Client: The target is a calponin-homology (CH) domain-containing protein from Spirurina: MKKGDFVEIQAHITVIVTLQDEIFSQAQVIKPFNPASIKEALLRWCQHKLQGYPVKVTNFSSSWADGMAFCALIHRFAPDAFDFNMLDPRNRRGNFELAFKVAEDNGVVPLLEVDDMLMMGDRPDWKCVFTYVQTFYKEFKDRP

The starting design is an 87-residue minibinder: DEDIIEILEKIIEKLFEKLENIAERYGKNVKRHIAFRSMVNNMKRYFKKAKKEDDEEKKMEKLIKLFRILLIIIFLFAQDDLDDDDD

A model of the two together, with the target as the first chain:
């Protein structure tokens, strides 16, 4: 690692701390260097925002495998984008395509590929899902 | 300000270099490796869109979004203390 890279890494850490302080004060998200704390806080945020939806989110893997949780999450913040009650949990491809498209239309950076989610099957990689769901949090955290 | 935008773009380029180094760690976890590479490619596509943006305010917004995501990924994927597929 070059000395120039070390200075830039320190600057990046400073920015992370600043952003985490802002998030913590607004959303009461735990300010961690420990990913377990961030994971728990984001999971609670998802559960809170999904109250009233017929989805149960208990992790960042199997709970997201059929795409219904993604649809519910984006529908919660864009309720006019589609009729949630018309969705079928068995149509995983359609659910991912809809959720990712509507999320991108609402400012969420399009990180995940539908084909990758389908390839990962019933237990998608939690770090990939967590990263993408965190971008929902950052986009929508200041909305009721 | 063009100087601030140029600095942020250079930082983003360095963050992508860090991600390439992290990618080698996941060679044995094929699904994670494939999905991680897709995310990196999608972020690079988003970066290209941000650089082409003519409106400085919109450009800055896109660059800041990308910067935040890159920091999340670097921080999370560099640490393996929470590989809990048991949920």
């Amino acid at each position: 690692m070059k000395k120039g890279d070390f200075v830039e890494i320190q600057a990046h850490i400073t920015v992370i701390v600043t952003l985490q302080d802002e998030i913590f004060s607004q959303a009461q998200v735990i300010k961690p260097f420990n990913p377990a704390s961030i994971k728990e806080a984001l999971l609670r945020w998802c559960q809170h925002k999904l109250q009233g939806y017929p989805v149960k989110v208990t992790n960042f893997s199997s709970s997201w495998a059929d795409g219904m949780a993604f649809c519910a999450l984006i529908h919660r913040f864009a309720p006019d984008a589609f009729d949630f009650n018309m969705l079928d949990p068995r149509n995983r491809r359609g659910n991912f395509e809809l959720a990712f498209k509507v999320a991108e239309d609402n400012g969420v950076v399009p990180l995940l590929e539908v084909d990758d989610m389908l390839m990962m099957g019933d237990r998608p990689d939690w770090k990939c899902v967590f990263t993408y769901v965190q971008t929902f949090y950052k986009e929508f955290k200041d909305r009721p | 300000d063009e100087d601030i935008i140029e600095i942020l773009e250079k930082i983003i380029e360095k963050l992508f270099e860090k991600l390439e180094n992290i990618a080698e760690r996941y060679g044995k976890n094929v699904k994670r490796h494939i999905a991680f590479r897709s995310m990196v490619n999608n972020m690079k596509r988003y970066f290209k869109k941000a650089k082409k943006e003519d409106d400085e305010e919109k450009k800055m917004e896109k660059l800041i979004k990308l910067f935040r995501i890159l920091l999340i990924i670097i921080f999370l994927f560099a640490q393996d203390d929470l590989d809990d597929d048991d949920d």

How does it sit?

Consultant: All structures and binding effects here are computed rather than measured. On the binder's second helix, M39 rests against target L111, L112 and C128, while R32, S38 and N42 make polar links to target D125, D116 and E113. The third helix runs from target V109 and E139 across to W126 and K127. The first helix touches target H12, and an acidic tail reaches target N59.

Client: Start with K18->I + I64->M, in the binder's first and third helices, where neither residue has a steady partner. Does predicted binding rise?

Consultant: No, it stays flat, so the start remains the running best. The binder shifts, with I18 against target I9 and M64 against target F24, to no evident benefit.

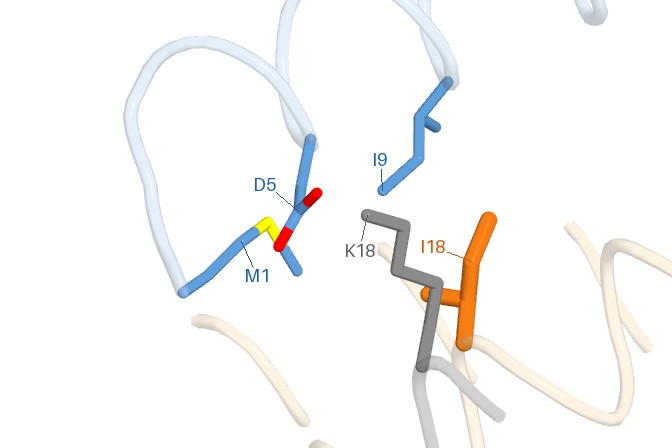
K18->I near target M1, D5 and I9, with the old side chain gray, the new one orange and target residues blue. Each close-up shows one of several predicted models, with close polar atoms joined by dashes; the discussion ignores those that don't recur across predictions.

Client: Binder I11 touches target H12, while K14 has no regular contact. Is binding lost with I11->M + K14->A?

Consultant: No, it's predicted to be preserved. In a shifted pose, M11 only grazes target I13 and V17, and A14 stays free. Binder F67 meets target I16, perhaps compensating.

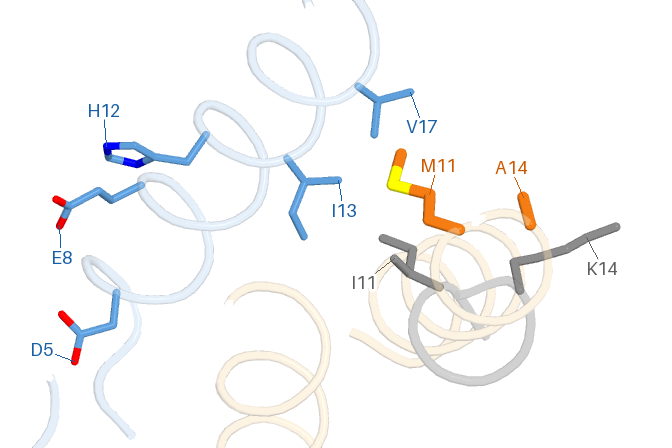
I11->M + K14->A with target D5, E8, H12, I13 and V17.

Client: Is I34->K + R68->N + D85->M favourable or unfavourable? The old residues respectively touch target M119, touch K138 and brush W126.

Consultant: Neither; it looks neutral in the prediction. K34 keeps target M119 and adds a salt bridge to D116. The other two make only glancing contacts, and as the pose moves, binder I73 leaves target T131, so gains and losses may cancel.

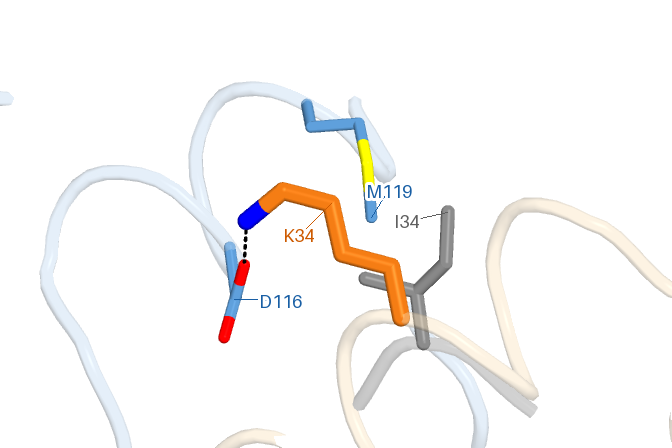
I34->K beside target D116 and M119.

Client: Binder I11 touches target H12, I69 lies against target V109, L111 and T135, and L71 has no steady partner. With I11->M + I69->V + L71->S, would the complex be more or less stable?

Consultant: More stable, by prediction, and this becomes the running best. M11 and V69 keep the same partners, and S71 has none. The binder resettles, bringing M43 onto target V109 and Y46 onto target P110. The smaller valine may let the second helix sit closer, but no swap can be credited alone.

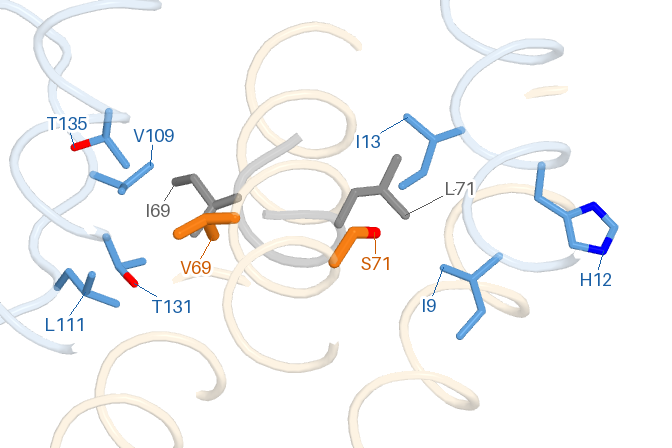
I69->V + L71->S with target residues including H12, V109, L111 and T135.

Client: Building on that, does binding rise after K65->L + L76->M + F77->L? K65 bonds to target E139 and the G107 backbone, L76 touches target W126, K127 and F130, and F77 touches target K127 and C128.

Consultant: No, predicted binding falls. L65 lies against target K138 without either polar link, M76 loses the backbone hydrogen bond to target K127, and L77 no longer reaches target C128. Any of these losses could matter.

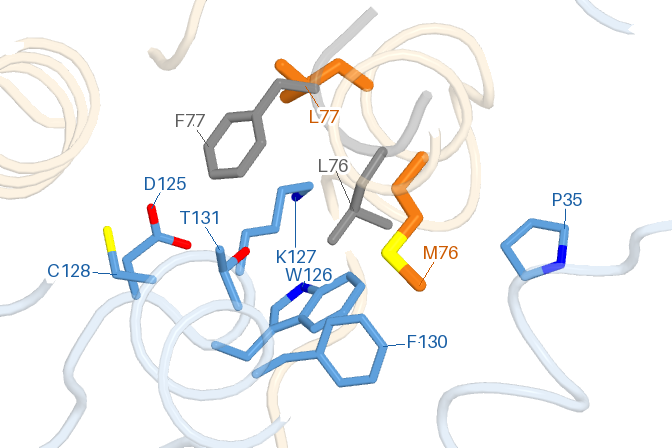
L76->M + F77->L with target residues including W126, K127, C128 and F130.

Client: Is binding lost with K18->I + I72->V + D85->M? Only I72 has steady partners, target T131 and Q134.

Consultant: No, it's expected to hold. The shorter V72 retains just target T131, I18 and M85 stay free, and binder L82 finds target W126. The Q134 contact seems dispensable here.

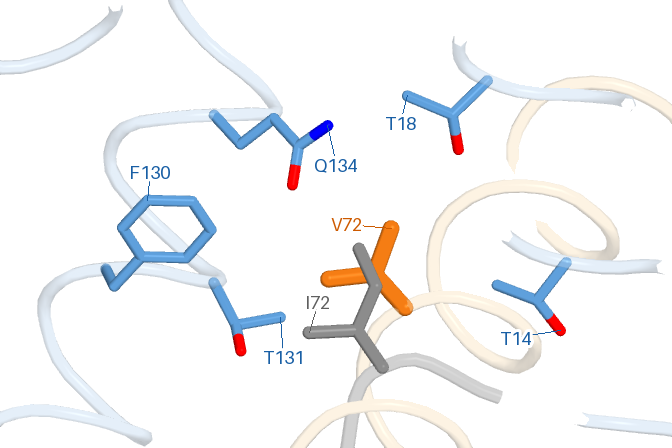
I72->V near target F130, T131 and Q134.

Client: How would you class M39->F + L76->W + D86->L? M39 sits against target L111, L112 and C128, L76 against target W126, K127 and F130, and D86 skims target N59 and S61.

Consultant: As neutral for predicted binding. In an altered pose, F39 adds target T131, and L86 is free. W76 reaches target P35 and I38 and hydrogen-bonds to Q134, keeping its backbone bond to target K127. Both helical sites apparently have room for aromatic rings.

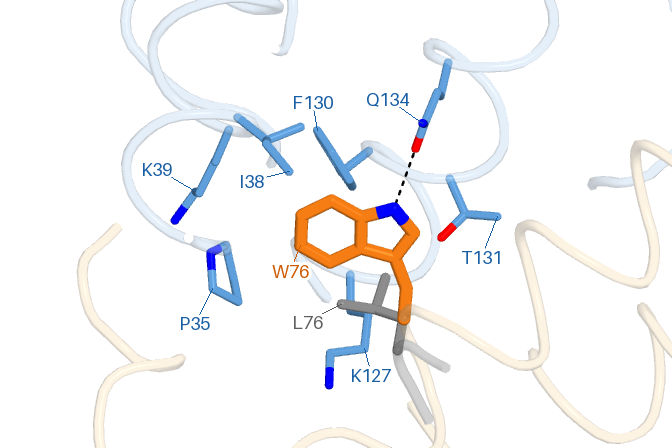
L76->W among target P35, I38, K127, F130 and Q134.

Client: Would F67->W + L76->F + F77->S make the complex more or less stable? F67 grazes target H12, while L76 and F77 together cover target W126, K127, C128 and F130.

Consultant: Far less stable, as modelled. The binder moves, W67 meets target A11 and V15, and F76 reaches target P35 and I38. S77 offers only a backbone bond to target K127. Since position 76 accepts tryptophan in the previous step, losing the ring at 77 is a plausible cause.

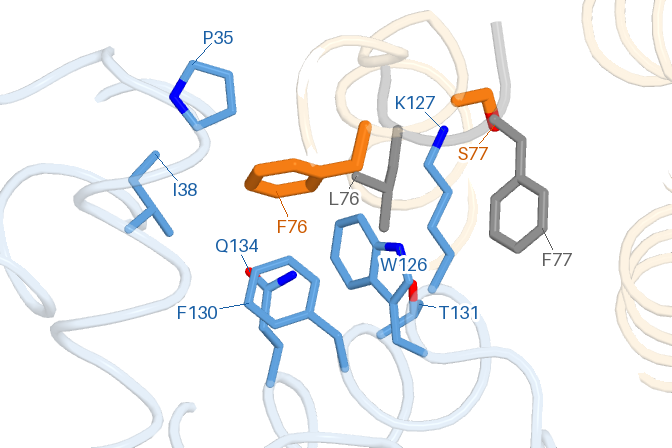
L76->F + F77->S with target residues including P35, I38, K127 and F130.

Client: Binder S38 hydrogen-bonds to target D116, I72 touches target T131 and Q134, and F75 touches target P35. Does S38->I + I72->E + F75->E raise binding?

Consultant: No, computed binding falls sharply. I38 touches target D116 and M119 without the hydrogen bond, E72 pairs with target K138, and E75 hardly reaches target Q26. Binder K31, I34 and A35 slip off target M119 and M120. One new salt bridge probably cannot repay the lost bond and nonpolar packing.

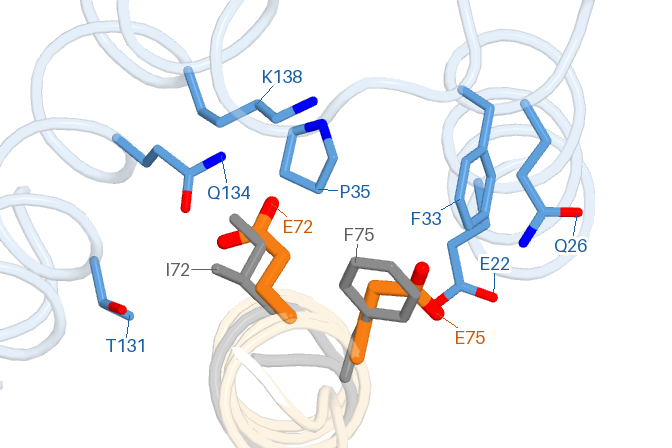
I72->E + F75->E with target residues including Q26, P35, T131 and K138.

Client: Does L15->Q + I34->K cost any binding? L15 has no lasting contact, and I34 leans on target M119.

Consultant: No, it's preserved in the prediction. Q15 stays free, and K34 again bridges to target D116 while touching M119. The charge pair may gain little over contact with water.

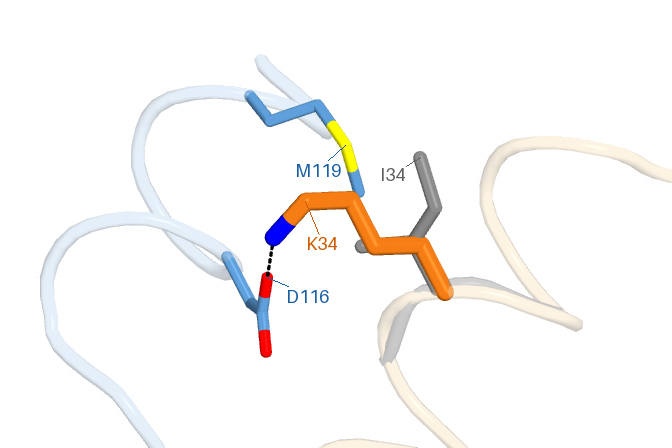
I34->K with target D116 and M119.

Client: Is M43->Q + F67->I + R68->W favourable or unfavourable? M43 covers target V109, P110 and L111, F67 brushes target H12, and R68 lies against the similarly charged target K138.

Consultant: Unfavourable, the prediction says. Q43 touches target L111 and bonds to the P110 backbone, I67 is free, and W68 spreads over target L19, Q134, T135 and K138. Binder V69 loses target L111 and T135, so poorer cover of that largely hydrophobic patch may be responsible.

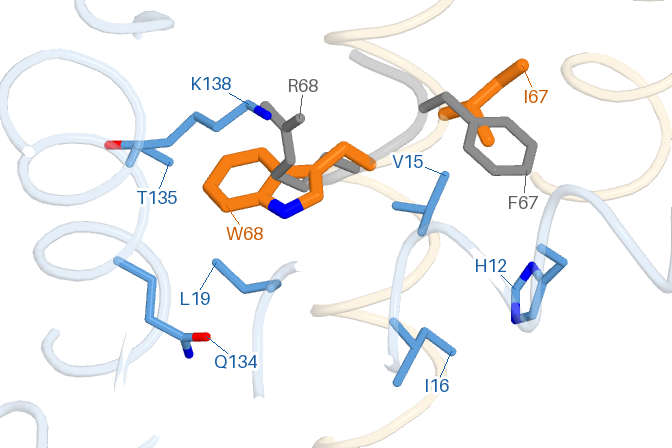
R68->W + F67->I with target residues including H12, L19, T135 and K138.

Client: What happens to the complex's stability with L8->V + N42->D + F77->P? L8 has no steady partner, N42 bonds to target E113 and the L111 backbone, and F77 touches target K127 and C128.

Consultant: It's predicted to drop greatly, and no reliable arrangement emerges from which to read contacts. Aspartate might repel target E113, and proline would remove the ring and could distort the helix end.

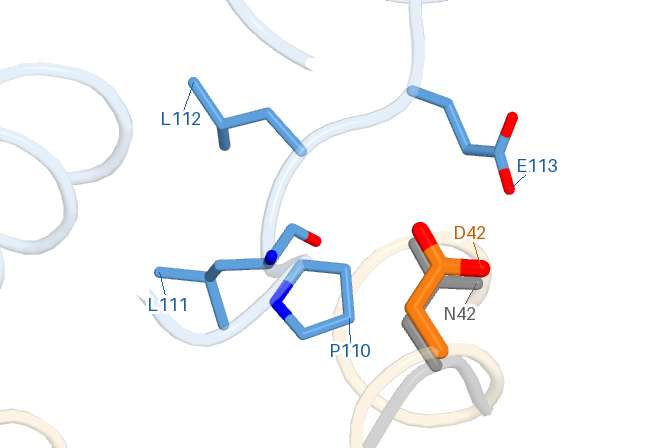
N42->D laid onto the earlier design's pose, beside target P110, L111, L112 and E113.

Client: Does binding rise after I34->K + Q79->N? I34 touches target M119, and the Q79 backbone bonds to target K127.

Consultant: No, modelled binding stays level despite a change of pose. K34 pairs with target D116, and N79 keeps the bond, presumably because a backbone link depends little on the side chain.

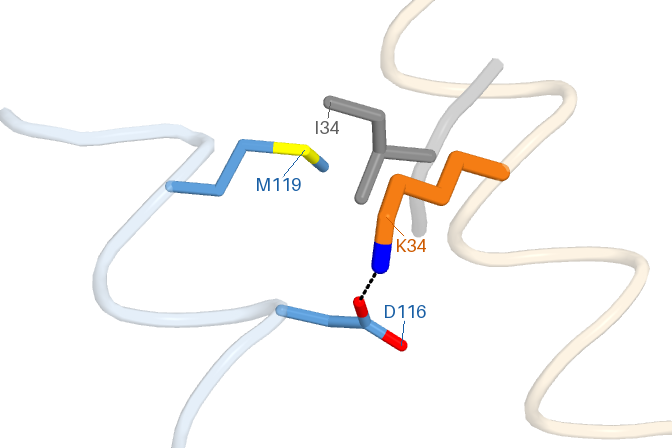
I34->K next to target D116 and M119.

Client: In the binder's tail, D81 skims target W126 and K127, and D87 skims target N59. Is binding lost with D81->T + D87->F?

Consultant: No, it's predicted to hold. T81 brushes target K127, and F87 settles against target K39 and N59. The tail may be too mobile for that to count.

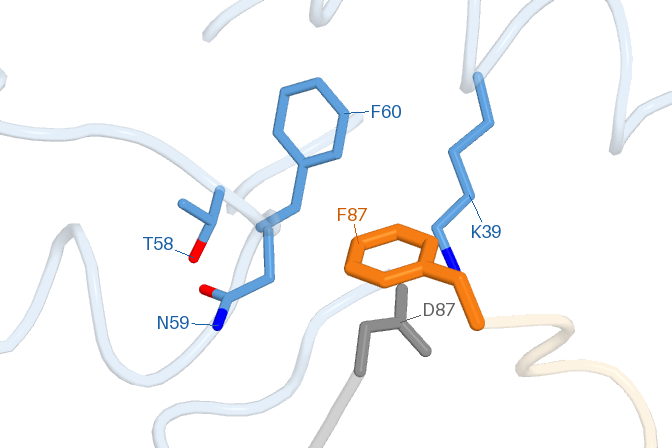
D87->F near target K39, T58, N59 and F60, with the old binder laid onto the new pose.

Client: Neither D3, in the binder's first helix, nor F36, in its second, has a steady target contact. Is D3->K + F36->H favourable or unfavourable?

Consultant: Favourable for predicted binding, and both swaps join the running best. Neither new residue engages the target, so direct contacts don't explain it. Elsewhere, binder K31 gains target R123 and I34 gains target D116 and M120, though other contacts lapse, including N42's bond to target E113.

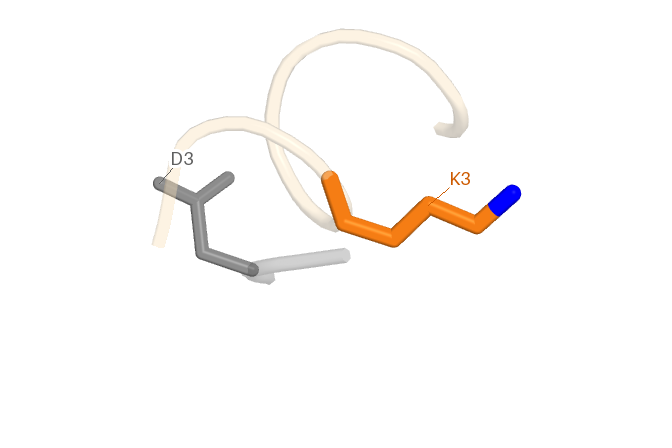
D3->K, with no target residue close enough to be drawn.

Client: Now K18 grazes target E8 and H12, and I34 nestles against target D116, M119 and M120. Would K18->I + I34->K leave the complex more or less stable?

Consultant: Less stable, as computed. The pose changes, I18 is free, and K34 has only its salt bridge to target D116. Both swaps are tolerated in earlier steps, but I34 now has more packing to lose, which may explain the difference.

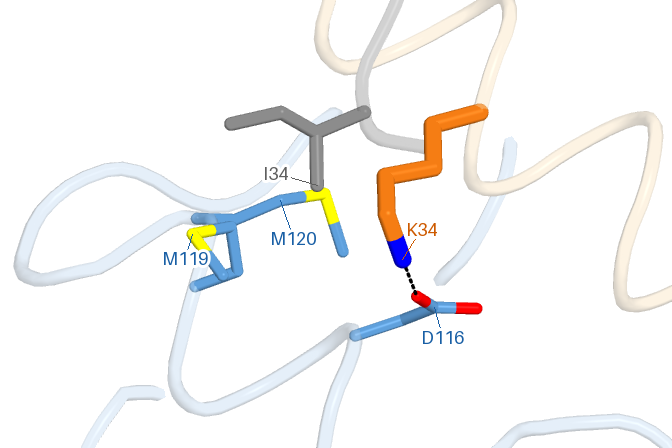
I34->K with target D116, M119 and M120.

Client: Does binding rise with I64->M + F67->L + D85->M? I64 has no regular partner, F67 now covers target A11, H12 and V15, and D85 brushes target K39.

Consultant: No, it stays flat in the prediction. M64 and L67 make no steady contact, while M85 reaches target W126. The ring at 67 seems inessential, unless the tail compensates.

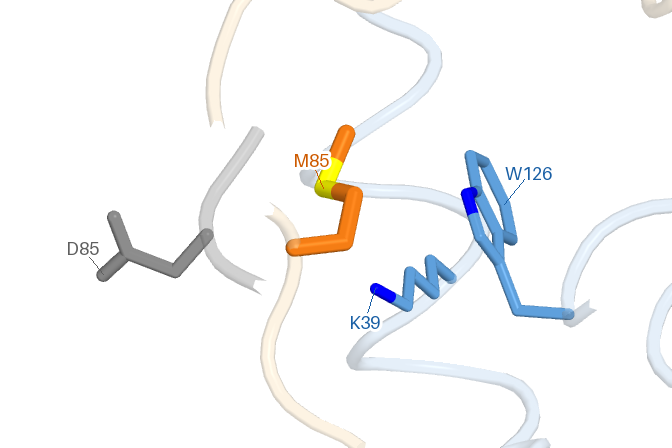
D85->M near target K39 and W126.

Client: Is binding lost with K18->I + I34->K + R68->N? K18 skims target E8 and H12, I34 covers target D116, M119 and M120, and R68 touches target V15 and K138.

Consultant: Yes, predicted binding declines steeply. In a shifted pose, I18 meets target I9, K34 meets target D116 and M119, and N68 meets target Q20. The drop exceeds that with K18->I + I34->K alone, implicating R68->N. Its earlier appearance in a neutral step suggests the cost depends on the surrounding design.

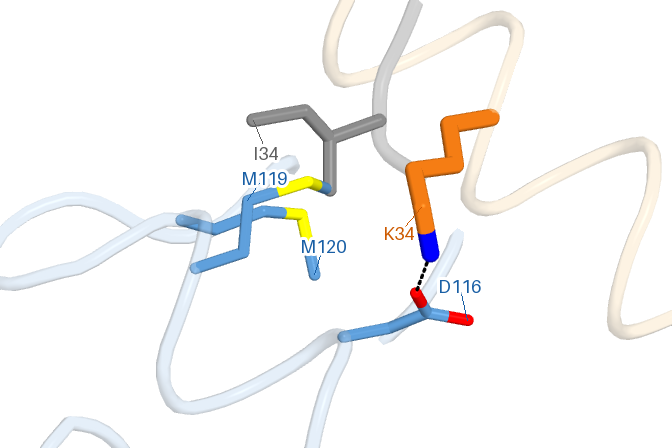
I34->K beside target D116, M119 and M120.

Client: D84 lightly touches target W126, and D85 does the same with target K39. Does D84->N + D85->M help or hurt?

Consultant: Neither; the computed effect is neutral. N84 is free and M85 rests on target K39, again suggesting that the tail's end matters little.

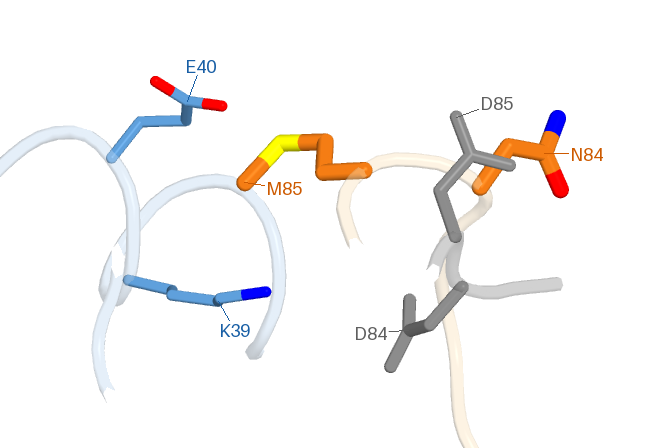
D84->N + D85->M near target K39 and E40, with the old binder laid onto the new pose.

Client: Which design is best overall?

Consultant: The one carrying D3->K + I11->M + F36->H + I69->V + L71->S. It has a confidently modelled interface and is predicted to bind better than the start: DEKIIEILEKMIEKLFEKLENIAERYGKNVKRHIAHRSMVNNMKRYFKKAKKEDDEEKKMEKLIKLFRVLSIIIFLFAQDDLDDDDD

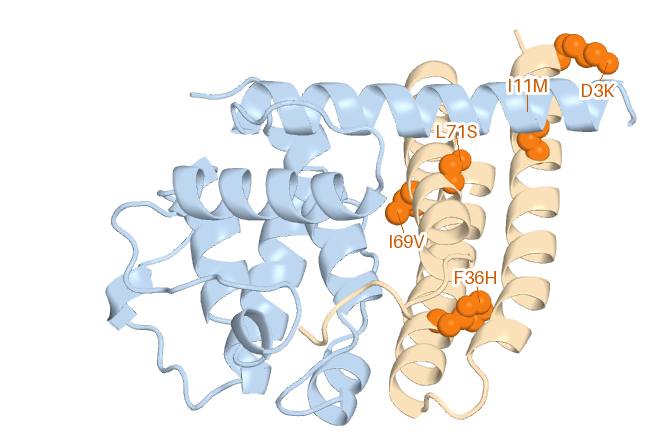
The whole final complex, target pale blue and binder pale orange, with side chains that differ from the start as orange spheres.

Client: So what does this target want from a binder?

Consultant: The predictions favour nonpolar cover of target V109, L111 and C128, supplied by binder M39, M43, V69 and F77, with a large hydrophobic residue at 76 against target F130. Around that core, they favour keeping the polar links: S38 to target D116, N42 to the target backbone around L111, and K65 to target E139. In the final design, they also favour I34 against target M119 and M120, and R68 against target V15 and K138.

They disfavour combinations that remove the ring at binder position 77, put acids at 42, 72 or 75, or make 43 polar, though grouped swaps leave individual blame uncertain. Extra salt bridges and greasy tail residues bring no predicted gain. Both improvements come without new partners for the swapped residues, so judge a swap by how the whole interface is expected to settle around it.